# Exploring a minibinder against an anti-sigma factor antagonist

The target is an anti-sigma factor antagonist.

Target sequence: MNGQSSNQPFIVRAHGEIDLDAAPSLRRALATALESHREVVLDLSEVTFMDCAGLGALVRARAQADRCGARLVLRGAGRRVVRLLKLTGLHRRLAVEP

Starting binder sequence: SGLTPEEIADQKKAMAKLYAKMTPEQKAEADKLMAFIADVAKNGSKEELGRVFKKVIRELLDKLDELGDKATEPDIAYISYILPGGLLIWLAAN

The predicted pose of the binder on its target:
């Protein structure tokens, strides 16, 4: 396998509550993926809750993506997570897809 | 922190507009809650701050779901003020 064979994004999957306990592991997974891939998708379809620790991890990952010239896309966020992103204004600063 | 200075300034400007839409009682409650969160960020542990934020965000989202179509413009402004304000405090502390 070589670097010319696929344009498919690398997928990082999260589940459950993304809070102070879970956010560091998520941040590390995103950081590692962004170092090696031009496009990283964070699959939030099994995430049931997120707070400021989780949002902070996302914002930092976006800043890293910008520095590395990579793209970070959030996909499959549930109703509460989408509402949190909108009410914090982060939906305008993060790439969010259904 | 991850947000640019321009993004932070834009968020603070938007928060000021939301603050103006709250009732006097909501303003007093928001001031008290934000001061409490800021105090925990300054004087408490990261674990305590995390616990406080988790509770606050869960309670605000539960309240929004509870209100549904009954949410008034001031109610929306209150929640829309606390969430990004809390995020800014979190980012500054962490």
């Amino acid at each position: 396998m070589n670097g010319q064979s696929s344009n498919q994004p690398f997928i990082v999957r999260a589940h459950g509550e993304i809070d102070l306990d879970a956010a560091p592991s998520l941040r590390r997974a995103l950081a590692t993926a962004l170092e090696s891939h031009r496009e990283v998708v964070l699959d939030l379809s099994e995430v049931t809750f997120m707070d400021c620790a989780g949002l902070g991890a996302l914002v930092r990952a976006r800043a890293q993506a910008d520095r590395c010239g990579a793209r970070l896309v959030l996909r499959g966020a549930g109703r509460r997570v989408v509402r949190l992103l909108k009410l914090t204004g982060l939906h305008r600063r993060l790439a969010v897809e259904p | 922190s991850g947000l640019t200075p321009e993004e932070i300034a834009d968020q603070k400007k938007a928060m000021a507009k939301l603050y103006a839409k709250m009732t006097p009682e909501q303003k007093a409650e928001a001031d008290k809650l934000m001061a409490f969160i800021a105090d925990v960020a300054k004087n408490g542990s990261k674990e305590e701050l995390g616990r406080v934020f988790k509770k606050v965000i869960r309670e605000l989202l539960d309240k929004l779901d509870e209100l549904g179509d009954k949410a008034t413009e001031p109610d929306i402004a209150y929640i829309s003020y606390i969430l990004p304000g809390g995020l800014l405090i979190w980012l500054a502390a962490n």

All structures and mutation effects described here come from computational predictions, not from measurements.

## 1. R58Y+L64Q

What happens when binder helix 3 trades Arg58 for tyrosine and Leu64 for glutamine?

Prediction: The modelled interaction gets much weaker. Arg58 forms a salt bridge with target Glu17, whereas tyrosine offers a neutral hydrogen bond; both rest against target Phe49. Gln64 meets target Arg83, as leucine does. Nearby, binder Ile57 loses target Cys52, and binder Leu61 loses a backbone hydrogen bond with target Arg80. This variant alone cannot separate the two mutations, and the starting design remains the parent sequence.

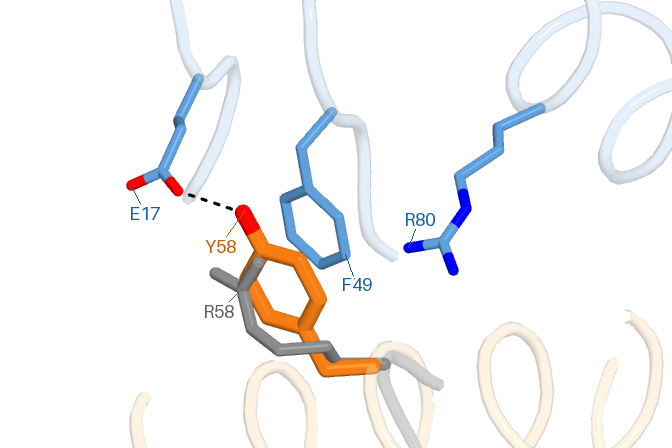
R58Y is shown with the old side chain in gray, the new one in orange, and target Glu17, Phe49 and Arg80 in blue. Here and below, any dashes link polar atoms that lie close in one sampled model; some don't hold up in repeat predictions, and the text doesn't count them.

## 2. Q11N

Does it matter if Gln11, in binder helix 1, is shortened to asparagine?

Prediction: Computed binding hardly moves. Glutamine hydrogen-bonds to the backbone of target Thr88, while the shorter amide only grazes that residue. The bond therefore seems to contribute little. The parent sequence keeps Gln11.

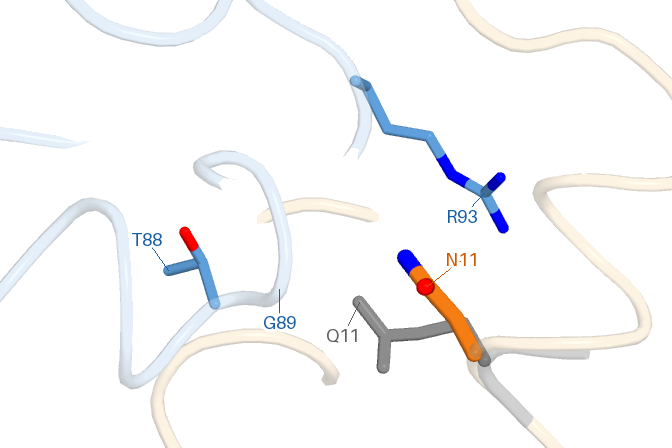
Q11N appears beside target Thr88, Gly89 and Arg93.

## 3. K46Y+L61W

How does binder helix 3 fare with aromatic residues in place of Lys46 and Leu61?

Prediction: The pair is expected to reduce affinity. Tyr46 keeps lysine's contact with target Leu20 and adds a hydrogen bond to its backbone. Trp61 exchanges a backbone hydrogen bond with target Arg80 for packing against target Arg80, Arg83, Leu84 and Leu87. Yet binder Leu87 loses target Cys52, so the added bulk may disturb the fit elsewhere. Neither mutation is kept.

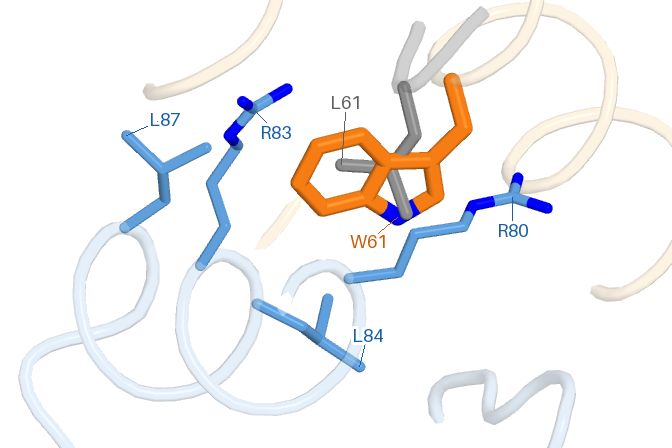
L61W is drawn with target Arg80, Arg83, Leu84 and Leu87.

## 4. W90V

What if Trp90, in binder helix 4, becomes valine?

Prediction: Computed binding goes down sharply. The broad indole ring covers target Leu20, Cys52 and Ala53, of which valine reaches only Cys52. Binder Lys46 also loses target Leu20, and binder Phe53 and Ile57 lose target Cys52. Tryptophan probably both buries this patch and helps seat the neighboring helix, and it stays in the parent sequence.

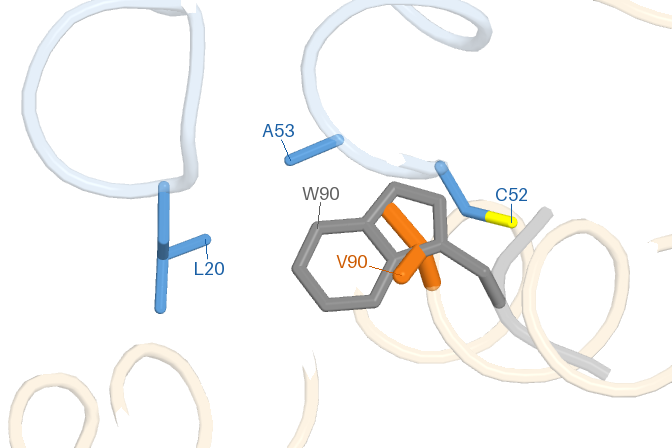
W90V is shown against target Leu20, Cys52 and Ala53.

## 5. L83Y

What does tyrosine do in place of Leu83 in binder helix 4?

Prediction: This mutation is predicted to be damaging. Leucine nestles against target Leu84 and Leu87. Tyrosine keeps both and reaches target Thr88, but binder Leu87 loses target Cys52 and binder Leu61 loses its hydrogen bond with target Arg80. A larger, polar-tipped side chain may fit this greasy patch poorly. Binder Leu83 is retained.

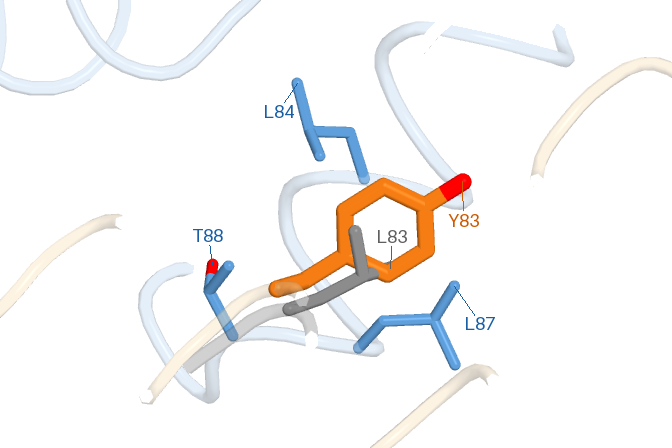
L83Y appears with target Leu84, Leu87 and Thr88.

## 6. I57V+N94D

What follows from trimming Ile57 in binder helix 3 to valine and changing the terminal Asn94 to aspartate?

Prediction: The modelled interaction gets stronger. Val57 still lies against target Phe49 and Asp51 but no longer reaches target Cys52. Asp94 replaces a backbone hydrogen bond with target Arg60 by packing and a salt bridge to that residue. Either an easier fit or the charge pairing could be responsible. Both mutations enter the parent sequence.

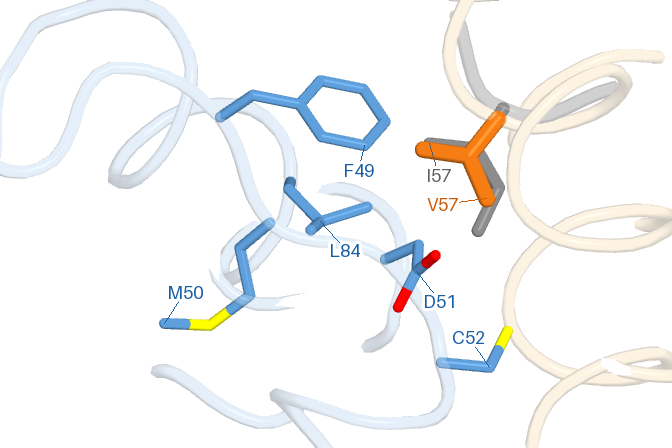
I57V is shown near target Phe49, Asp51 and Cys52.

## 7. G68E+D94N

What if binder loop residue Gly68 becomes glutamate while Asp94 returns to asparagine?

Prediction: Expected affinity stays about level. Position 68 has no lasting target contact in either form. Asn94 gives up the salt bridge with target Arg60 and restores the backbone hydrogen bond. This hints that Val57 supplies the preceding gain, although Glu68 could mask a loss. The parent sequence is unchanged.

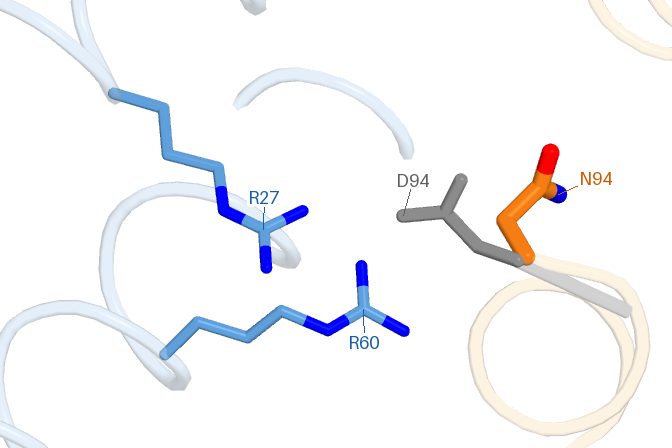
D94N is drawn beside target Arg27 and Arg60.

## 8. Q11M+D62E

How does the binder respond to methionine for Gln11 in helix 1 and glutamate for Asp62 in helix 3?

Prediction: The pair is predicted to be tolerated, without benefit. Met11 lacks the hydrogen bond to target Thr88 and only brushes it and target Arg93. Glu62 keeps its charge but loses the salt bridge with target Arg80. These polar links may be dispensable, or a new contact between binder Leu91 and target Val59 may compensate. Neither mutation carries forward.

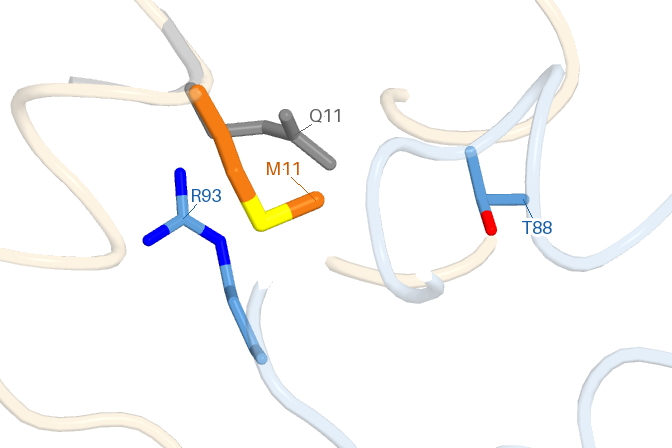
Q11M appears with target Thr88 and Arg93.

## 9. E7D+R58V

What comes of shortening binder Glu7 in helix 1 to aspartate and Arg58 in helix 3 to valine?

Prediction: A large drop in affinity is expected. Asp7 preserves the salt bridge and packing with target Arg93. Val58 still touches target Phe49 but loses target Glu17, and binder Lys54 stops packing against target Asp19. Removing a polar partner from this acidic loop is the likelier cause, though neither mutation is isolated. The parent sequence stands.

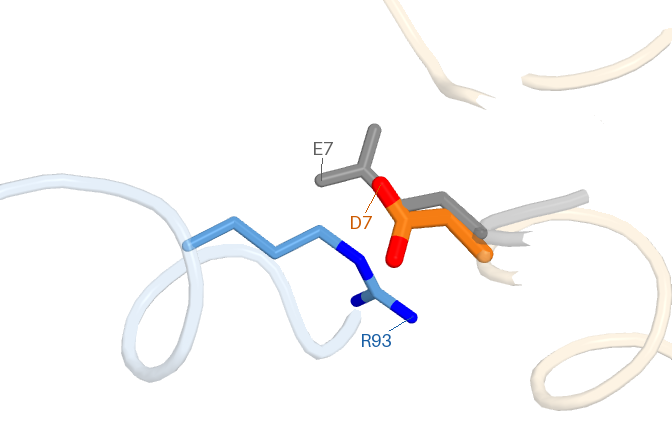
E7D is shown next to target Arg93.

## 10. S1D+D94Y

What happens when the binder's ends change, Ser1 to aspartate and Asp94 to tyrosine?

Prediction: The modelled interaction is about as strong as before. Serine scarcely reaches target Arg60, whereas Asp1 makes a backbone hydrogen bond with it and a salt bridge with target Arg67. Tyr94 swaps the salt bridge to target Arg60 for a backbone hydrogen bond. The effects may cancel, or flexible ends may matter little. Neither mutation is adopted.

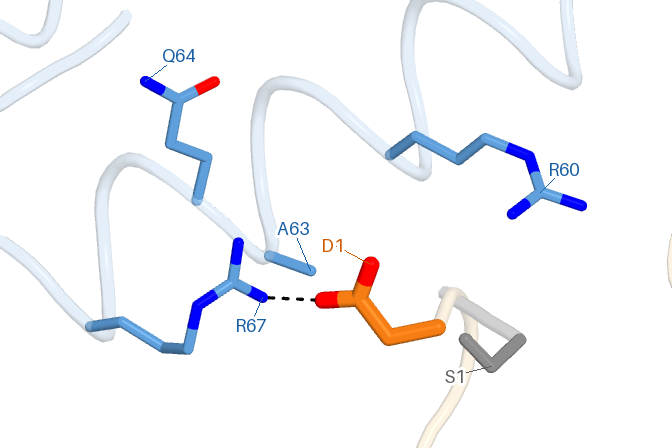
S1D is drawn with target Arg60, Ala63, Gln64 and Arg67.

## 11. F53L

How does leucine compare with Phe53 in binder helix 3?

Prediction: Computed binding goes up. Both side chains sit against target Cys52, and the contact changes lie elsewhere. Binder Lys54 now meets target Asp51 and binder Ile79 meets target Leu87, while binder Gln11 loses its hydrogen bond to target Thr88. The smaller hydrophobic residue plausibly lets the helices settle more snugly. Leu53 joins the parent sequence.

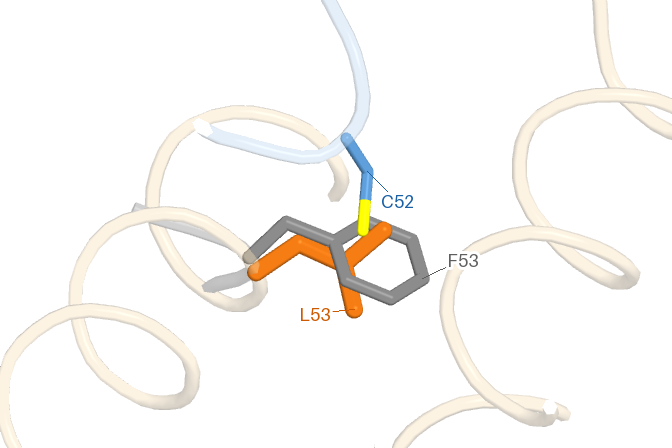
F53L appears beside target Cys52.

## 12. R58K

What is the effect of lysine in place of Arg58 in binder helix 3?

Prediction: The swap is predicted to be tolerated. Lysine reproduces both the salt bridge with target Glu17 and the packing against target Phe49, as suits another long, positive side chain. With no clear gain, the parent sequence keeps arginine.

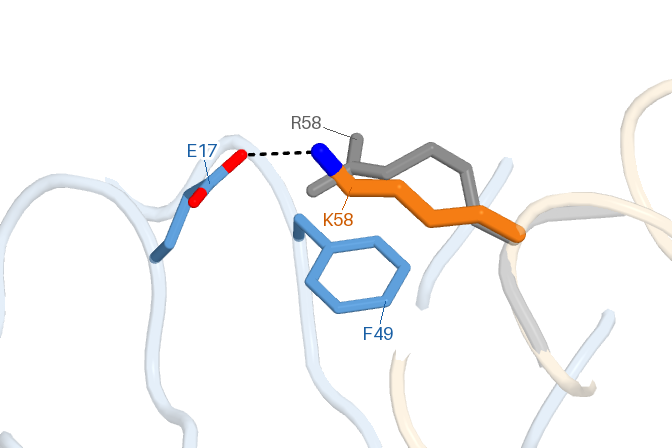
R58K is shown with target Glu17 and Phe49.

## 13. R58Y

And what about tyrosine at binder position 58, this time alone?

Prediction: Computed binding is essentially unchanged. Tyrosine replaces the salt bridge to target Glu17 with a hydrogen bond and lies against target Glu17 and Phe49. Reach and a polar tip thus seem to matter more than charge. The result points toward L64Q as the problem in variant 1, although the parent sequence differs there. Arg58 stays.

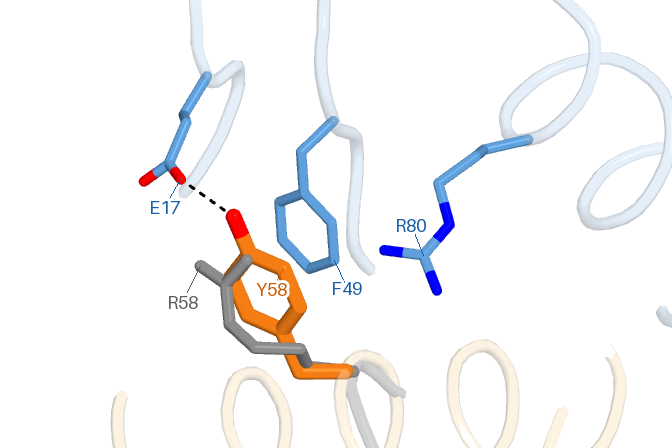
R58Y is drawn near target Glu17, Phe49 and Arg80.

## 14. L61M+D94T

What if Leu61 in binder helix 3 becomes methionine and the terminal Asp94 becomes threonine?

Prediction: Little change in affinity is expected. Met61 keeps leucine's contact with target Arg83, adds target Leu84 and Leu87, and makes a backbone hydrogen bond with target Arg80. Thr94 gives up salt bridges to target Arg27 and Arg60 for a hydrogen bond to the latter, and binder Ile79 loses target Leu87. Gains and losses may balance, and the variant is set aside.

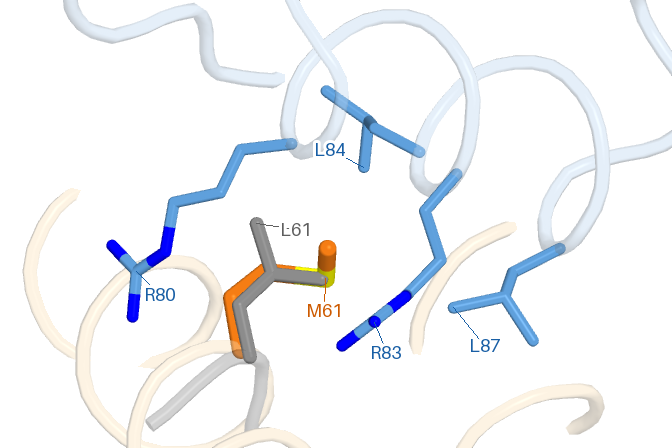
L61M appears among target Arg80, Arg83, Leu84 and Leu87.

## 15. L87V+D94E

How does the binder fare with valine for Leu87 in helix 4 and glutamate for the terminal Asp94?

Prediction: The modelled interaction holds roughly steady. Leucine spans target Cys52, Leu55 and Leu90, while valine retains only Cys52. Glu94 loses the salt bridges with target Arg27 and Arg60. Binder Gln11 regains its hydrogen bond to target Thr88, but the contacts do not readily explain why the losses cost so little. Neither mutation is taken up.

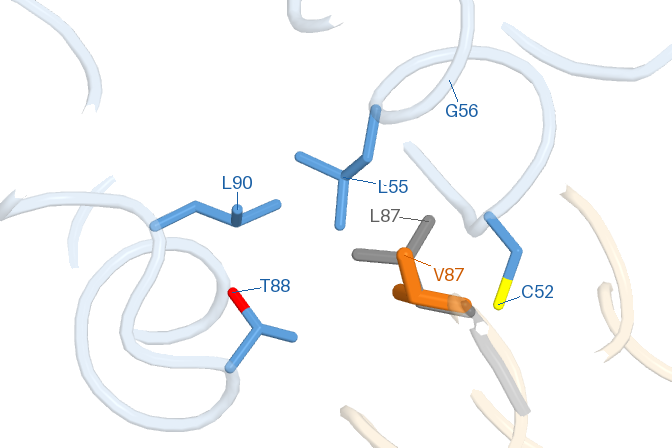
L87V is shown with target Cys52, Leu55 and Leu90.

## 16. E7R+W90V

What results from arginine for Glu7 in binder helix 1, combined with valine for Trp90 in helix 4?

Prediction: Computed binding goes down. Arg7 forfeits salt bridges with target Arg62 and Arg93 and puts a like charge near the latter. Val90 again loses target Leu20 and Ala53, and binder Leu53 parts from target Cys52. Since W90V alone is predicted to be damaging in variant 4, the cost of the charge reversal is uncertain. The parent sequence keeps Glu7 and Trp90.

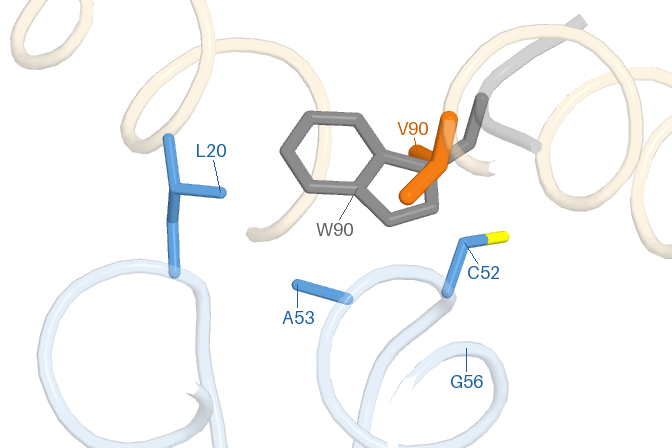
W90V is drawn beside target Leu20, Cys52, Ala53 and Gly56.

## 17. L83R+P84A

What happens when neighbors Leu83 and Pro84 in binder helix 4 become arginine and alanine?

Prediction: The pair is predicted to be severely damaging. The new arginine touches target Leu55, Leu84 and Thr88 but loses target Leu87. Alanine lacks proline's contact with target Thr88, and binder Leu87 loses target Leu90. Placing a charge among leucines is probably costly, and removing proline may also alter the local shape. Neither mutation is kept.

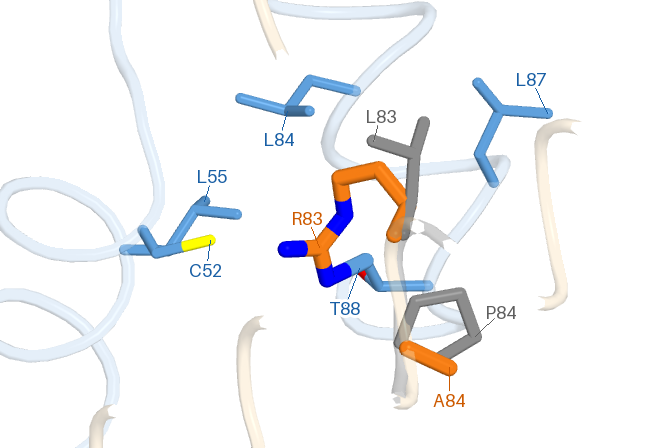
L83R+P84A appears with target Cys52, Leu55, Leu84, Leu87 and Thr88.

## 18. K54R

Does arginine behave differently from Lys54 in binder helix 3?

Prediction: Expected affinity is about the same. Either residue forms salt bridges with target Glu17 and Asp19 and lies along target Asp19, Phe49 and Asp51. Both long, positive side chains appear to suit this acidic site. Lys54 remains.

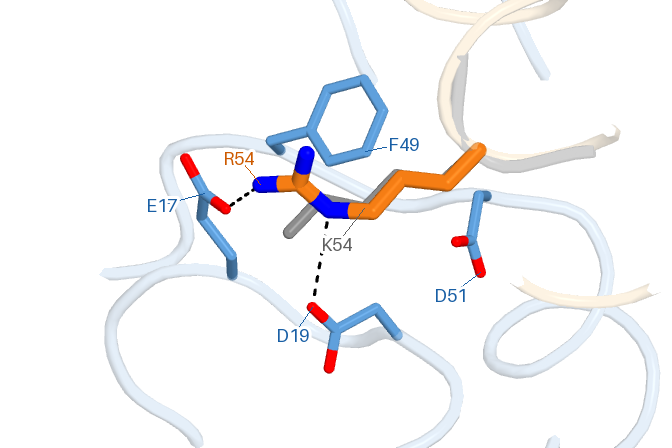
K54R is shown with target Glu17, Asp19, Phe49 and Asp51.

## The resulting design

The best design overall carries F53L+I57V+N94D. Its modelled interaction is much stronger than that of the start, and its interface is predicted with confidence.

Final binder sequence: SGLTPEEIADQKKAMAKLYAKMTPEQKAEADKLMAFIADVAKNGSKEELGRVLKKVVRELLDKLDELGDKATEPDIAYISYILPGGLLIWLAAD

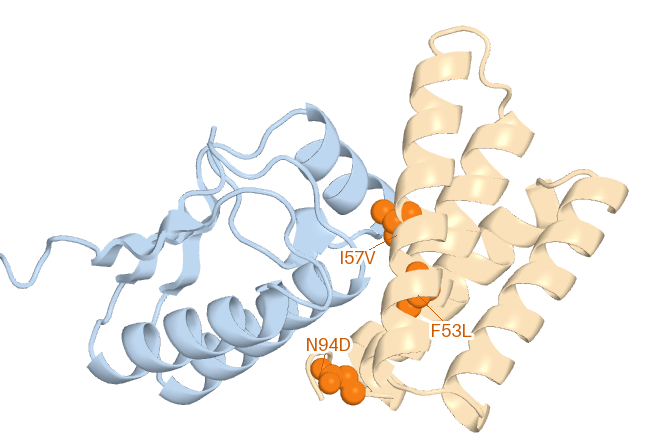
The whole final complex shows the target in pale blue, the binder in pale orange, and side chains that differ from the start as orange spheres.

## What this target wants from a binder

The predictions favor a closely fitted hydrophobic center. On binder helix 4, that means tryptophan at 90 over target Leu20, Cys52 and Ala53, and leucine at 83 against target Leu84 and Leu87, probably with proline at 84. On helix 3, modest size is preferred: leucine at 53 and, less certainly, valine at 57.

Around this center, the favored designs complement the target's charges. Binder position 54 takes lysine or arginine, and 58 takes arginine, lysine or tyrosine, each able to reach target Glu17. Binder Glu7, Asp62, Asp65 and Asp94 face target arginines, although 62 and 94 accept substitutions and 65 is untested.

The predictions argue against valine at binder position 90 and tyrosine at 83. Paired mutations also cast doubt on arginine at 83, valine at 58, glutamine at 64, and aromatics at 46 and 61 together. Added contacts alone do not reliably raise computed binding, so side chains that fit appear preferable to those that simply reach farther.